Scientist: The target is the integration host factor-like helix-two turn-helix domain-containing protein from Rhodococcus.

Target sequence: MARARMLQQLKASQIGVRDVLDAADRDEILARIKVVDLMKSLPGVGPVGAQRLLDGIGIDSARRLGGLRARQRQQLIDATTYPIQWRKKFR

Starting antibody Fv: VH: QVQLVQSGAEVKKPGSSVKVSCKASGYSFNSFAISWVRQAPGQGLEWIGGIVGYNGGPNYNAKFQGRVTITVDKSTTTAYMELSSLRSEDTAVYFCARGGNHFLIPGMIVWGQGTTVTVSS VL: DIQMTQSPSSLSASVGDRVTITCKASQSIGNGLAWYQQKPGKAPKFLIYAASNRASGVPDRFSGSGSGTDFTLTISSLQPEDFATYFCQQAALSGITFGQGTKLEIK

Predicted starting complex, target first:
């Protein structure tokens, strides 16, 4: 129930990936979500798009949210929060 | 549900400053970017800059660097844009807009209603 | 900066017509292009992202195509509510730039 509700809110752009990761810290059901399934819940992201995002970050697609290392977690949040042109400082 | 509500119209003299607010609701404020875009009468859209609530500083269009300050107040879920040293050419409607929730949707999905700023002597 | 040039600047068409608007980038932006619709006195409305994907709630008659430098927005059967100004936007490279707009008027 919490899983389905949060993934629907993510698809509706009411919450971000950061919000799901924060909730997963306190909920074992959410912690077991595969990171690739989380990416596919983003609007306009299919299996190919999800895999490309994870490959770019270096996260195995079978990794579950509770198993993300701190750096992987932050990289995932940054990649899913704002346009790519903002992720590097402009000159 | 997702909503951006901006402060009211402003009439300003040349050389002064204006600060426009953008109150966000219906979503997790810190998890999305806010951009500011303006439109002069009869003209196109011009990006001013943007900011992400959880991760630091603003990004500005070089044209406005040195005259614009973009900030957020997380406790009120409000973004601000302040433009200084106003000129008549700054007369425009100023919009805030929220981006999507990942880099594959490069666009401004939700827009505020706009704030008219008139700069006249 | 990347310049975005739209053609035509304005266009008159009838209900039921097929309408095509083009947008050209001064250098390659891959598929990093969005389209917006704006009616007088209103904020822009998000239409197309990543060159070819319709935003939620956008009718099937709107489609986008292209990659690299040349992009097209097509309205397959123009409706009365489609008269508006249309903007392209690049978001693939540093900064964000909009095309100058295309005003679509109904004959």
């Amino acid at each position: 129930m919490a899983r389905a509700r949060m993934l629907q809110q993510l698809k509706a752009s009411q919450i971000g990936v950061r919000d799901v990761l924060d909730a997963a810290d306190r909920d074992e059901i959410l912690a077991r979500i595969k990171v690739v399934d989380l990416m596919k819940s983003l609007p306009g992201v299919g299996p190919v798009g999800a895999q490309r995002l994870l490959d770019g970050i270096g996260i195995d697609s079978a990794r579950r949210l509770g198993g993300l290392r701190a750096r992987q977690r932050q990289q995932l949040i940054d990649a899913t929060t704002y346009p790519i042109q903002w992720r590097k400082k402009f000159r | 549900q997702v909503q951006l509500v901006q402060s009211g119209a402003e009439v300003k003299k040349p050389g002064s400053s204006v600060k426009v607010s953008c109150k966000a609701s219906g979503y997790s404020f810190n998890s999305f970017a806010i951009s500011w875009v303006r439109q002069a009468p009869g003209q196109g859209l011009e990006w001013i800059g943007g900011i992400v609530g959880y991760n630091g500083g603003p990004n500005y269009n070089a044209k406005f660097q040195g005259r614009v300050t973009i900030t957020v107040d997380k406790s009120t879920t409000t973004a601000y844009m302040e433009l200084s040293s106003l000129r008549s050419e700054d007369t425009a409607v100023y919009f805030c807009a929220r981006g999507g929730n990942h880099f594959l949707i490069p666009g401004m999905i939700v827009w505020g209603q706009g704030t008219t700023v008139t700069v006249s002597s | 900066d990347i310049q975005m040039t739209q053609s035509p600047s304005s266009l008159s068409a009838s209900v039921g017509d097929r309408v095509t608007i083009t947008c050209k980038a001064s250098q390659s932006i891959g598929n990093g292009l969005a389209w917006y619709q704006q009616k007088p006195g209103k904020a822009p409305k998000f239409l197309i992202y990543a060159a070819s994907n319709r935003a939620s709630g956008v009718p099937d008659r709107f489609s986008g195509s292209g990659s690299g430098t040349d992009f097209t927005l097509t309205i397959s059967s123009l409706q009365p509510e489609d008269f508006a100004t249309y903007f392209c936007q690049q978001a693939a490279l540093s900064g964000i730039t909009f095309g100058q707009g295309t005003k679509l008027e109904i004959k």

Colleague: Every complex here is a computed model, and every binding outcome is a prediction rather than a measurement.

Scientist: Numbering sequentially along each chain, the first candidate is VH H102L in CDR-H3. The histidine rests against target L42, V45 and T80 and hydrogen-bonds to the P43 backbone. Would leucine likely compromise the binder's hold?

Colleague: Yes, it likely would. The complex cannot be modelled reliably, so the new contacts are unknown. Leucine's side chain cannot make that hydrogen bond, which may explain the loss.

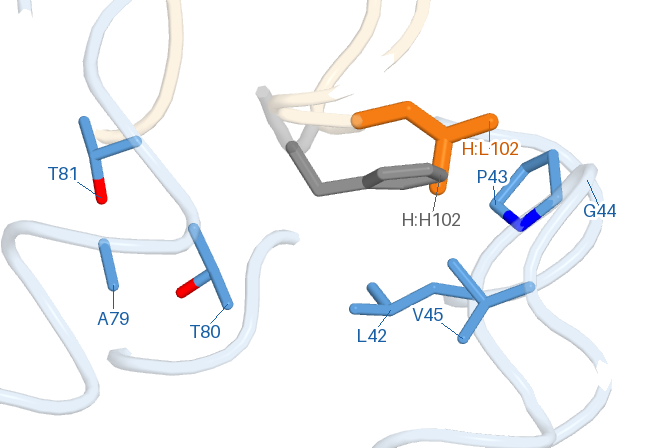
VH H102L near target L42, P43, V45 and T80, with the old side chain gray, the new one orange and target residues blue. Dashes in these pictures mark polar contacts in a single prediction; some don't hold up in repeat predictions, and the text doesn't count them.

Scientist: Take VH V52H and Y54I in CDR-H2, with VL A91Q in CDR-L3. The valine meets target T81 and Y82, and the alanine grazes Q85. The tyrosine lies against target R18, I77 and T81 and hydrogen-bonds to D78. Is predicted binding lower or higher?

Colleague: Lower, and the binder's placement is uncertain. Losing the tyrosine's ring and hydroxyl is a plausible cause, but the three substitutions cannot be separated.

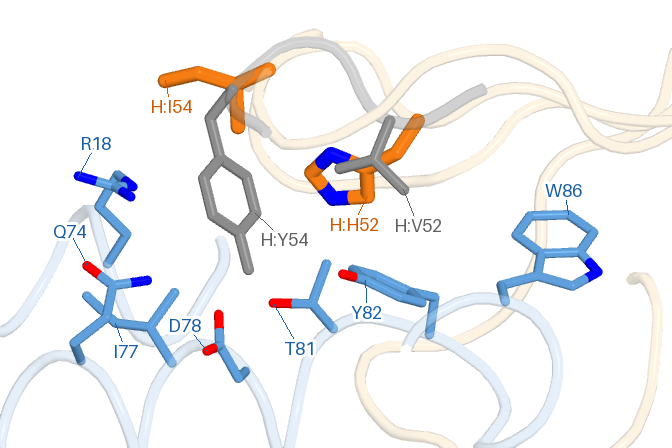
VH Y54I and V52H beside target R18, I77, D78, T81 and Y82.

Scientist: Framework residue VL Y49 leans on target G44. Would VL Y49V tighten or loosen the modelled grip?

Colleague: Loosen it, leaving no dependable structure. Glycine exposes a flat patch of backbone that a ring can cover, and valine is probably too short to reach it.

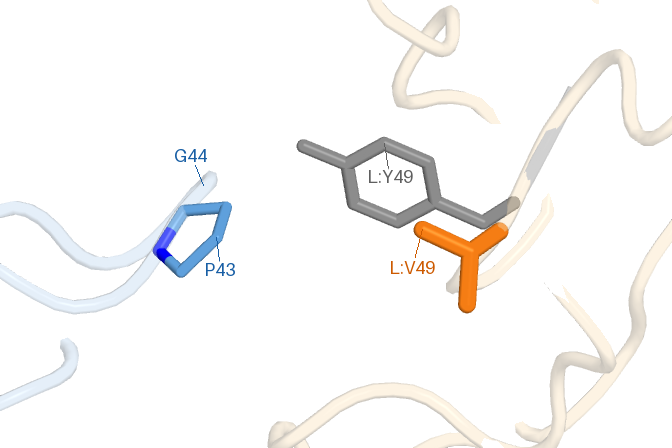
VL Y49V beside target P43 and G44.

Scientist: VL G95 in CDR-L3 just brushes target F90. Predict the direction in which VL G95L shifts affinity.

Colleague: Neither direction; affinity is likely about the same. The leucine skims target Q85, and VH N101 gains contact with target P43, apparently to little effect. The starting design remains the baseline.

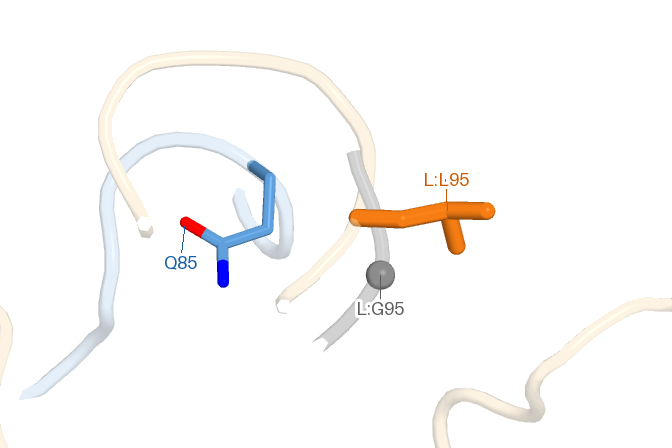
VL G95L beside target Q85.

Scientist: Now combine VH V52L, N59Y and H102L. The valine touches target T81 and Y82, the CDR-H2 asparagine touches W86 and F90, and the histidine holds T80 and the loop around P43. Does this make a weaker binder in the prediction?

Colleague: Yes, weaker, with no trustworthy arrangement to inspect. VH H102L is unfavorable alone and could account for it, so we learn little about the other two.

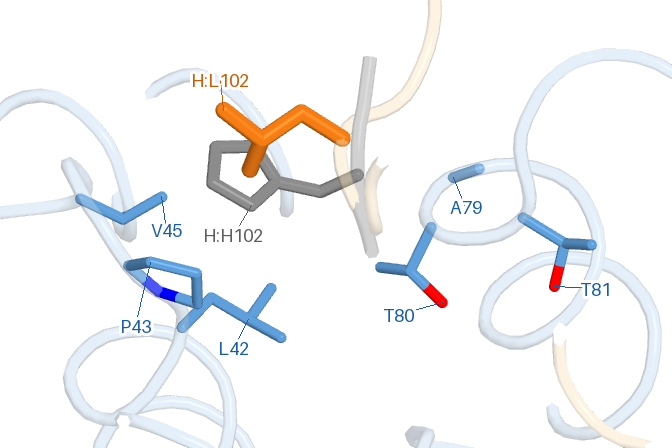
VH H102L, one of this candidate's substitutions, near target L42, P43, V45 and T80.

Scientist: VL A91 has only glancing contact with target Q85. Would VL A91F likely compromise the hold?

Colleague: Unlikely; the hold probably stays the same. The ring settles against target P83. Aromatic rings often pair well with proline, but this contact brings no evident advantage, and the baseline keeps alanine.

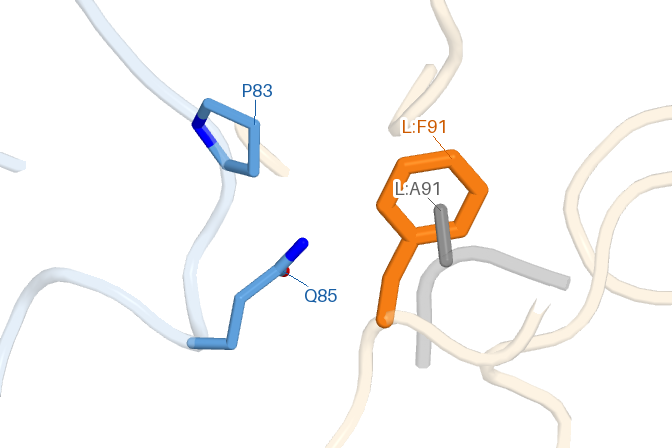
VL A91F beside target P83 and Q85.

Scientist: VH F103 in CDR-H3 presses against target L53 and A79 and shares a backbone hydrogen bond with A79. Is computed binding lower or higher after VH F103A?

Colleague: Higher, and this becomes the baseline. The alanine has no consistent target contact, and VH H102 loses touch with target V45, so the contacts do not explain the gain. Perhaps the bulky ring restricts how the loop sits.

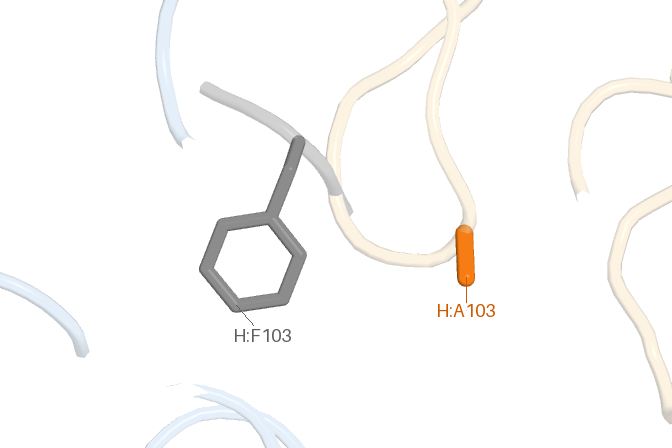
VH F103A, with the old binder laid onto the new pose and no target residue close enough to draw.

Scientist: VH P58 in CDR-H2 makes no lasting contact with the target. Would you expect VH P58T to tighten or loosen the grip?

Colleague: I expect it to tighten considerably, so threonine joins the baseline. It only grazes target K89, F90 and R91, while VH V52 gains packing against target F90. Proline constrains the backbone, and replacing it may let CDR-H2 fit the target's C-terminal end better.

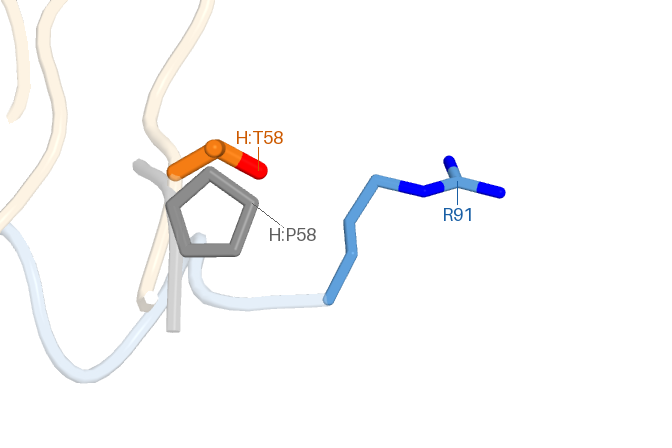
VH P58T beside target R91.

Scientist: VH I109 in CDR-H3 also lacks a regular partner on the target. Predict which way VH I109D shifts affinity.

Colleague: Downward; affinity likely drops. The aspartate just reaches target S13. In this setting, it may give up hydrophobic support for the loop without finding a good partner for its charge.

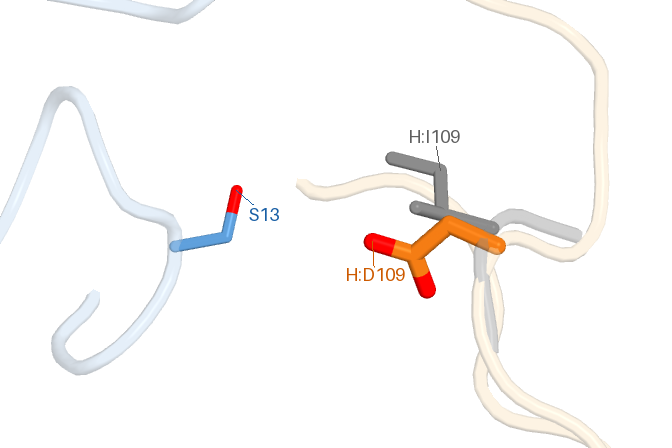
VH I109D beside target S13.

Scientist: VL I96 in CDR-L3 lightly touches target W86. Does VL I96Y weaken predicted binding?

Colleague: No, it is essentially unchanged, and the baseline stands. The tyrosine lies against target P83 and W86. As with VL A91F, extra aromatic contact on this patch seems to add little.

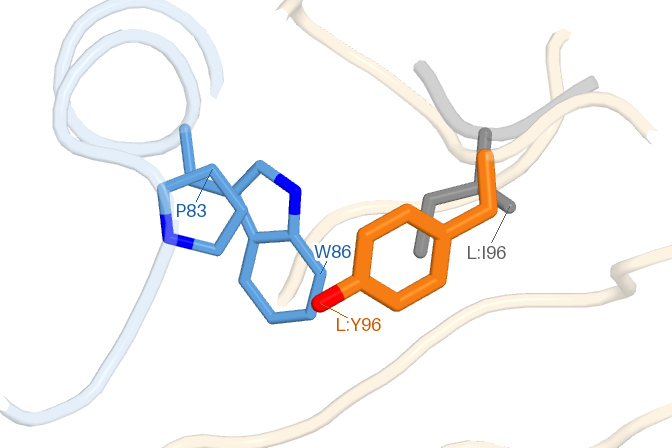
VL I96Y beside target P83 and W86.

Scientist: Consider VH T58Q with VH R98T and L104I in CDR-H3. The threonine skims target K89, F90 and R91, the arginine hydrogen-bonds to the S13 backbone, and the leucine nestles against V45, G49 and L53. Would these likely compromise the hold?

Colleague: Yes, likely severely, and no convincing bound structure emerges. Threonine lacks arginine's reach, and isoleucine branches closer to the backbone than leucine, which may spoil the fit. Any of the three substitutions could contribute.

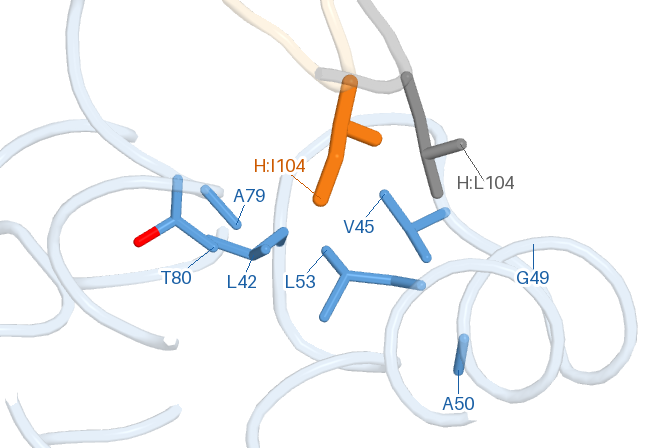
VH L104I among target L42, V45, G49, L53 and A79.

Scientist: Another candidate joins VH S35W, VH N59D and VL Y49L. The CDR-H1 serine brushes target W86, the asparagine now sits against W86 and K89, and the tyrosine covers G44 and hydrogen-bonds to its backbone. Is modelled binding lower or higher?

Colleague: Much lower, despite attractive new contacts. The tryptophan meets target P83 and W86. The aspartate retains the packing, adding a hydrogen bond to target W86 and a salt bridge with K89. The leucine touches target P43, and VL N53 meets target G44.

However, the tyrosine's hydrogen bond disappears, as does one from VH S31 to target R18. VH S28 and W47 also lose their packing against target I15 and W86, respectively. These scattered losses may outweigh the local gains.

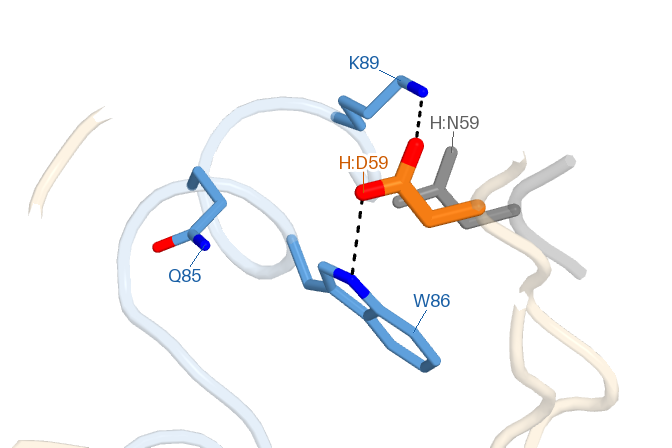
VH N59D beside target Q85, W86 and K89.

Scientist: What about VH S31Y, VH V52E and VL S94A? The CDR-H1 serine hydrogen-bonds to target R18 and D19, the valine contacts Y82, W86 and F90, and the CDR-L3 serine meets Q85 and K89. Would the predicted grip tighten or loosen?

Colleague: Loosen greatly, with the geometry too uncertain to read. Glutamate would put a charge among aromatic rings, and tyrosine may crowd a small polar site, though neither is examined alone.

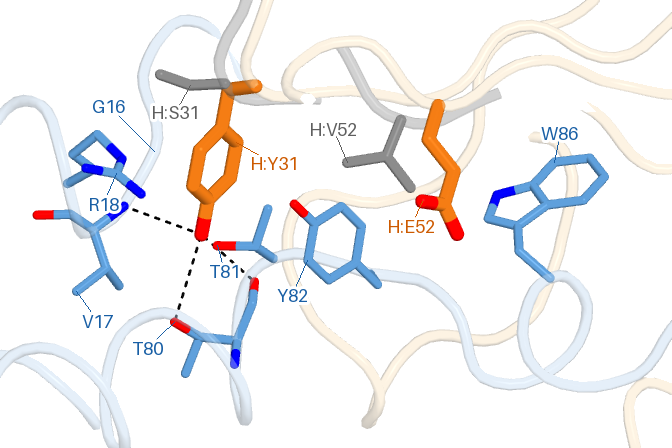
VH S31Y and V52E near target G16, R18, T81, Y82 and W86.

Scientist: VH N30 in CDR-H1 makes marginal contact with target R18. Predict how VH N30T shifts affinity.

Colleague: Neither way; affinity likely stays about level, and the baseline keeps asparagine. Threonine hydrogen-bonds to target R18, but such a bond may merely replace one with water.

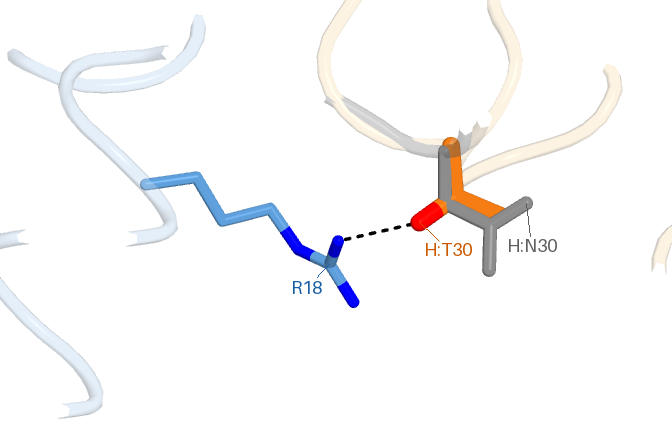
VH N30T beside target R18.

Scientist: VH G99 in CDR-H3 has no persistent target contact. Is VH G99L expected to make a weaker binder?

Colleague: Yes, much weaker in the prediction. Leucine reaches target P83 and W86, and VH A103 meets target A79, but VH H102 loses target T80. Replacing a flexible glycine may shift the loop in a way this baseline accommodates poorly.

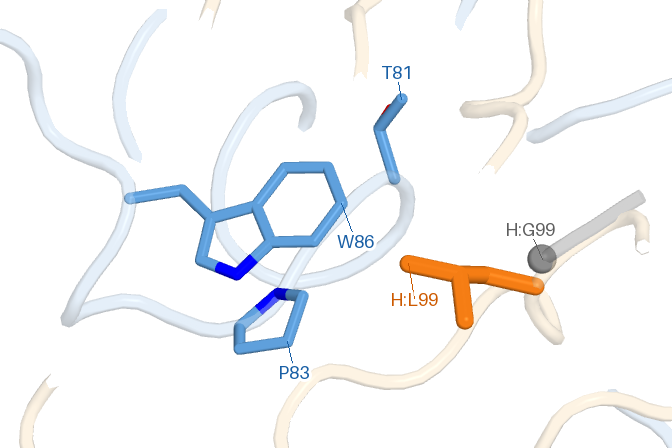
VH G99L beside target T81, P83 and W86.

Scientist: Suppose VH G99L and I109D come together with VL L93S in CDR-L3. Neither original VH residue has a stable target contact, and the VL leucine only grazes target Q85. Would the combination likely compromise the hold?

Colleague: Unlikely; the hold would probably tighten, and all three enter the baseline. VH L99 rests against target W86, while VH D109 and VL S93 skim target S13 and Q85, respectively. VH H102 again loses target T80, but VH N101 gains packing against target S13 and P43 and a hydrogen bond to S13.

Both VH substitutions are unfavorable alone, so their effects appear to depend on context. Together they may reseat CDR-H3, although the part played by VL L93S is unresolved.

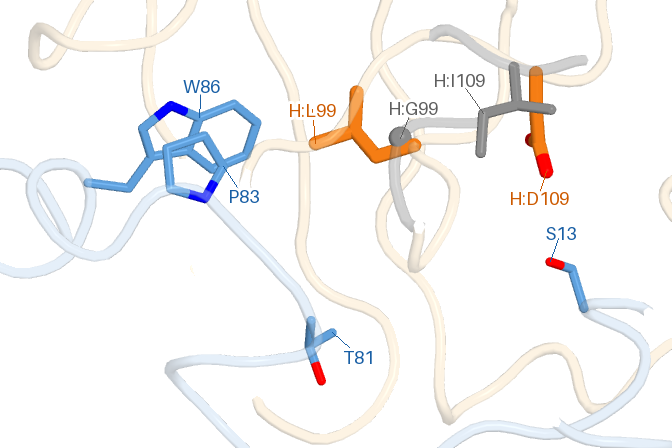
VH G99L and I109D near target S13, T81, P83 and W86.

Scientist: Take VH F32L in CDR-H1, VH Y54W, and VL N53Q in CDR-L2. The phenylalanine covers target S13 through G16, and the asparagine brushes G44. The tyrosine contacts target R18, I77 and T81 and hydrogen-bonds to D78. Is predicted binding lower or higher?

Colleague: Far lower. Leucine only skims target S13 and T81, and glutamine finds no regular partner. Tryptophan meets target R18, Q74 and I77 without the D78 bond. Hydrogen bonds from VH S31 to target R18 and VH N101 to target S13 vanish, and VH V52 loses target W86. The original rings may help position their neighbors, but no single substitution can be blamed.

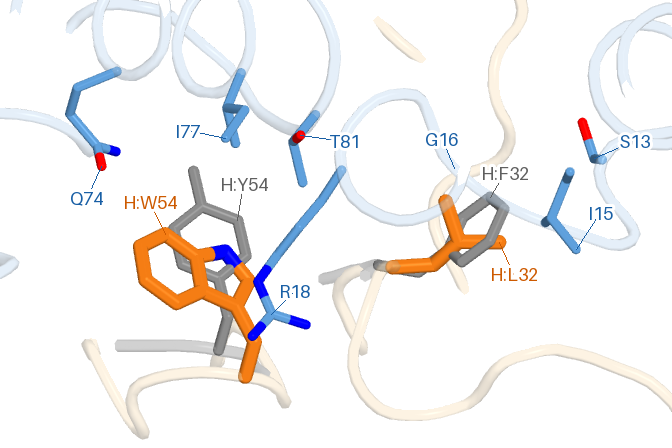
VH Y54W and F32L near target S13, G16, R18, Q74, I77 and T81.

Scientist: Which candidate ranks best overall?

Colleague: The one carrying VH P58T, G99L, F103A and I109D with VL L93S. It is predicted to bind far better than the start, and its interface is modelled with confidence.

Its sequence is: VH: QVQLVQSGAEVKKPGSSVKVSCKASGYSFNSFAISWVRQAPGQGLEWIGGIVGYNGGTNYNAKFQGRVTITVDKSTTTAYMELSSLRSEDTAVYFCARLGNHALIPGMDVWGQGTTVTVSS VL: DIQMTQSPSSLSASVGDRVTITCKASQSIGNGLAWYQQKPGKAPKFLIYAASNRASGVPDRFSGSGSGTDFTLTISSLQPEDFATYFCQQAASSGITFGQGTKLEIK

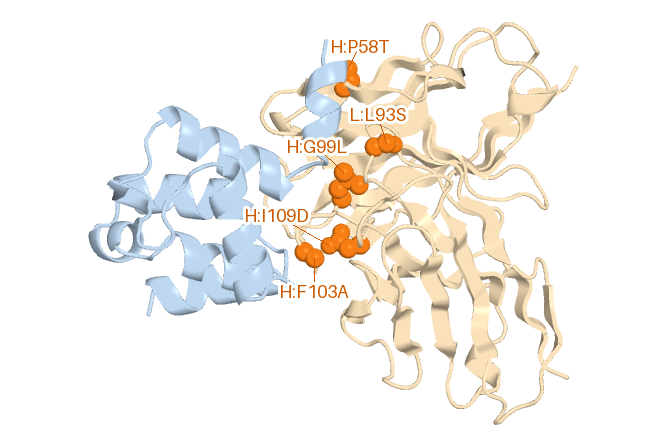
The whole final complex, with the target pale blue, the binder pale orange and side chains that differ from the start as orange spheres.

Scientist: What does this target want from a binder?

Colleague: Around target S13 to D19, the predictions favor aromatic rings at VH Y27 and F32, small hydrogen-bonding residues at VH S28 and S31, and polar reach from VH R98 and N101. VH Y54 offers a ring to target R18 and I77 and a hydrogen bond to D78.

For the target's aromatic patch of Y82, W86 and F90, they favor nonpolar contacts from VH W47, V52 and P106, bordered by VH N59 and VL S94. VL Y49 supplies a ring and hydroxyl at target P43 and G44, with VH H102 nearby and hydrophobic VH L104 against target V45 and L53.

They also favor threonine over proline at VH 58 and alanine over phenylalanine at VH 103, probably for loop fit. VH L99 and D109 are favored only in the combination with VL S93. The predictions argue against an aliphatic residue at VL 49, leucine at VH 102 and, less certainly, charge at VH 52 or bulk at VH 31. They give little reward for extra contacts alone, especially when existing hydrogen bonds are lost.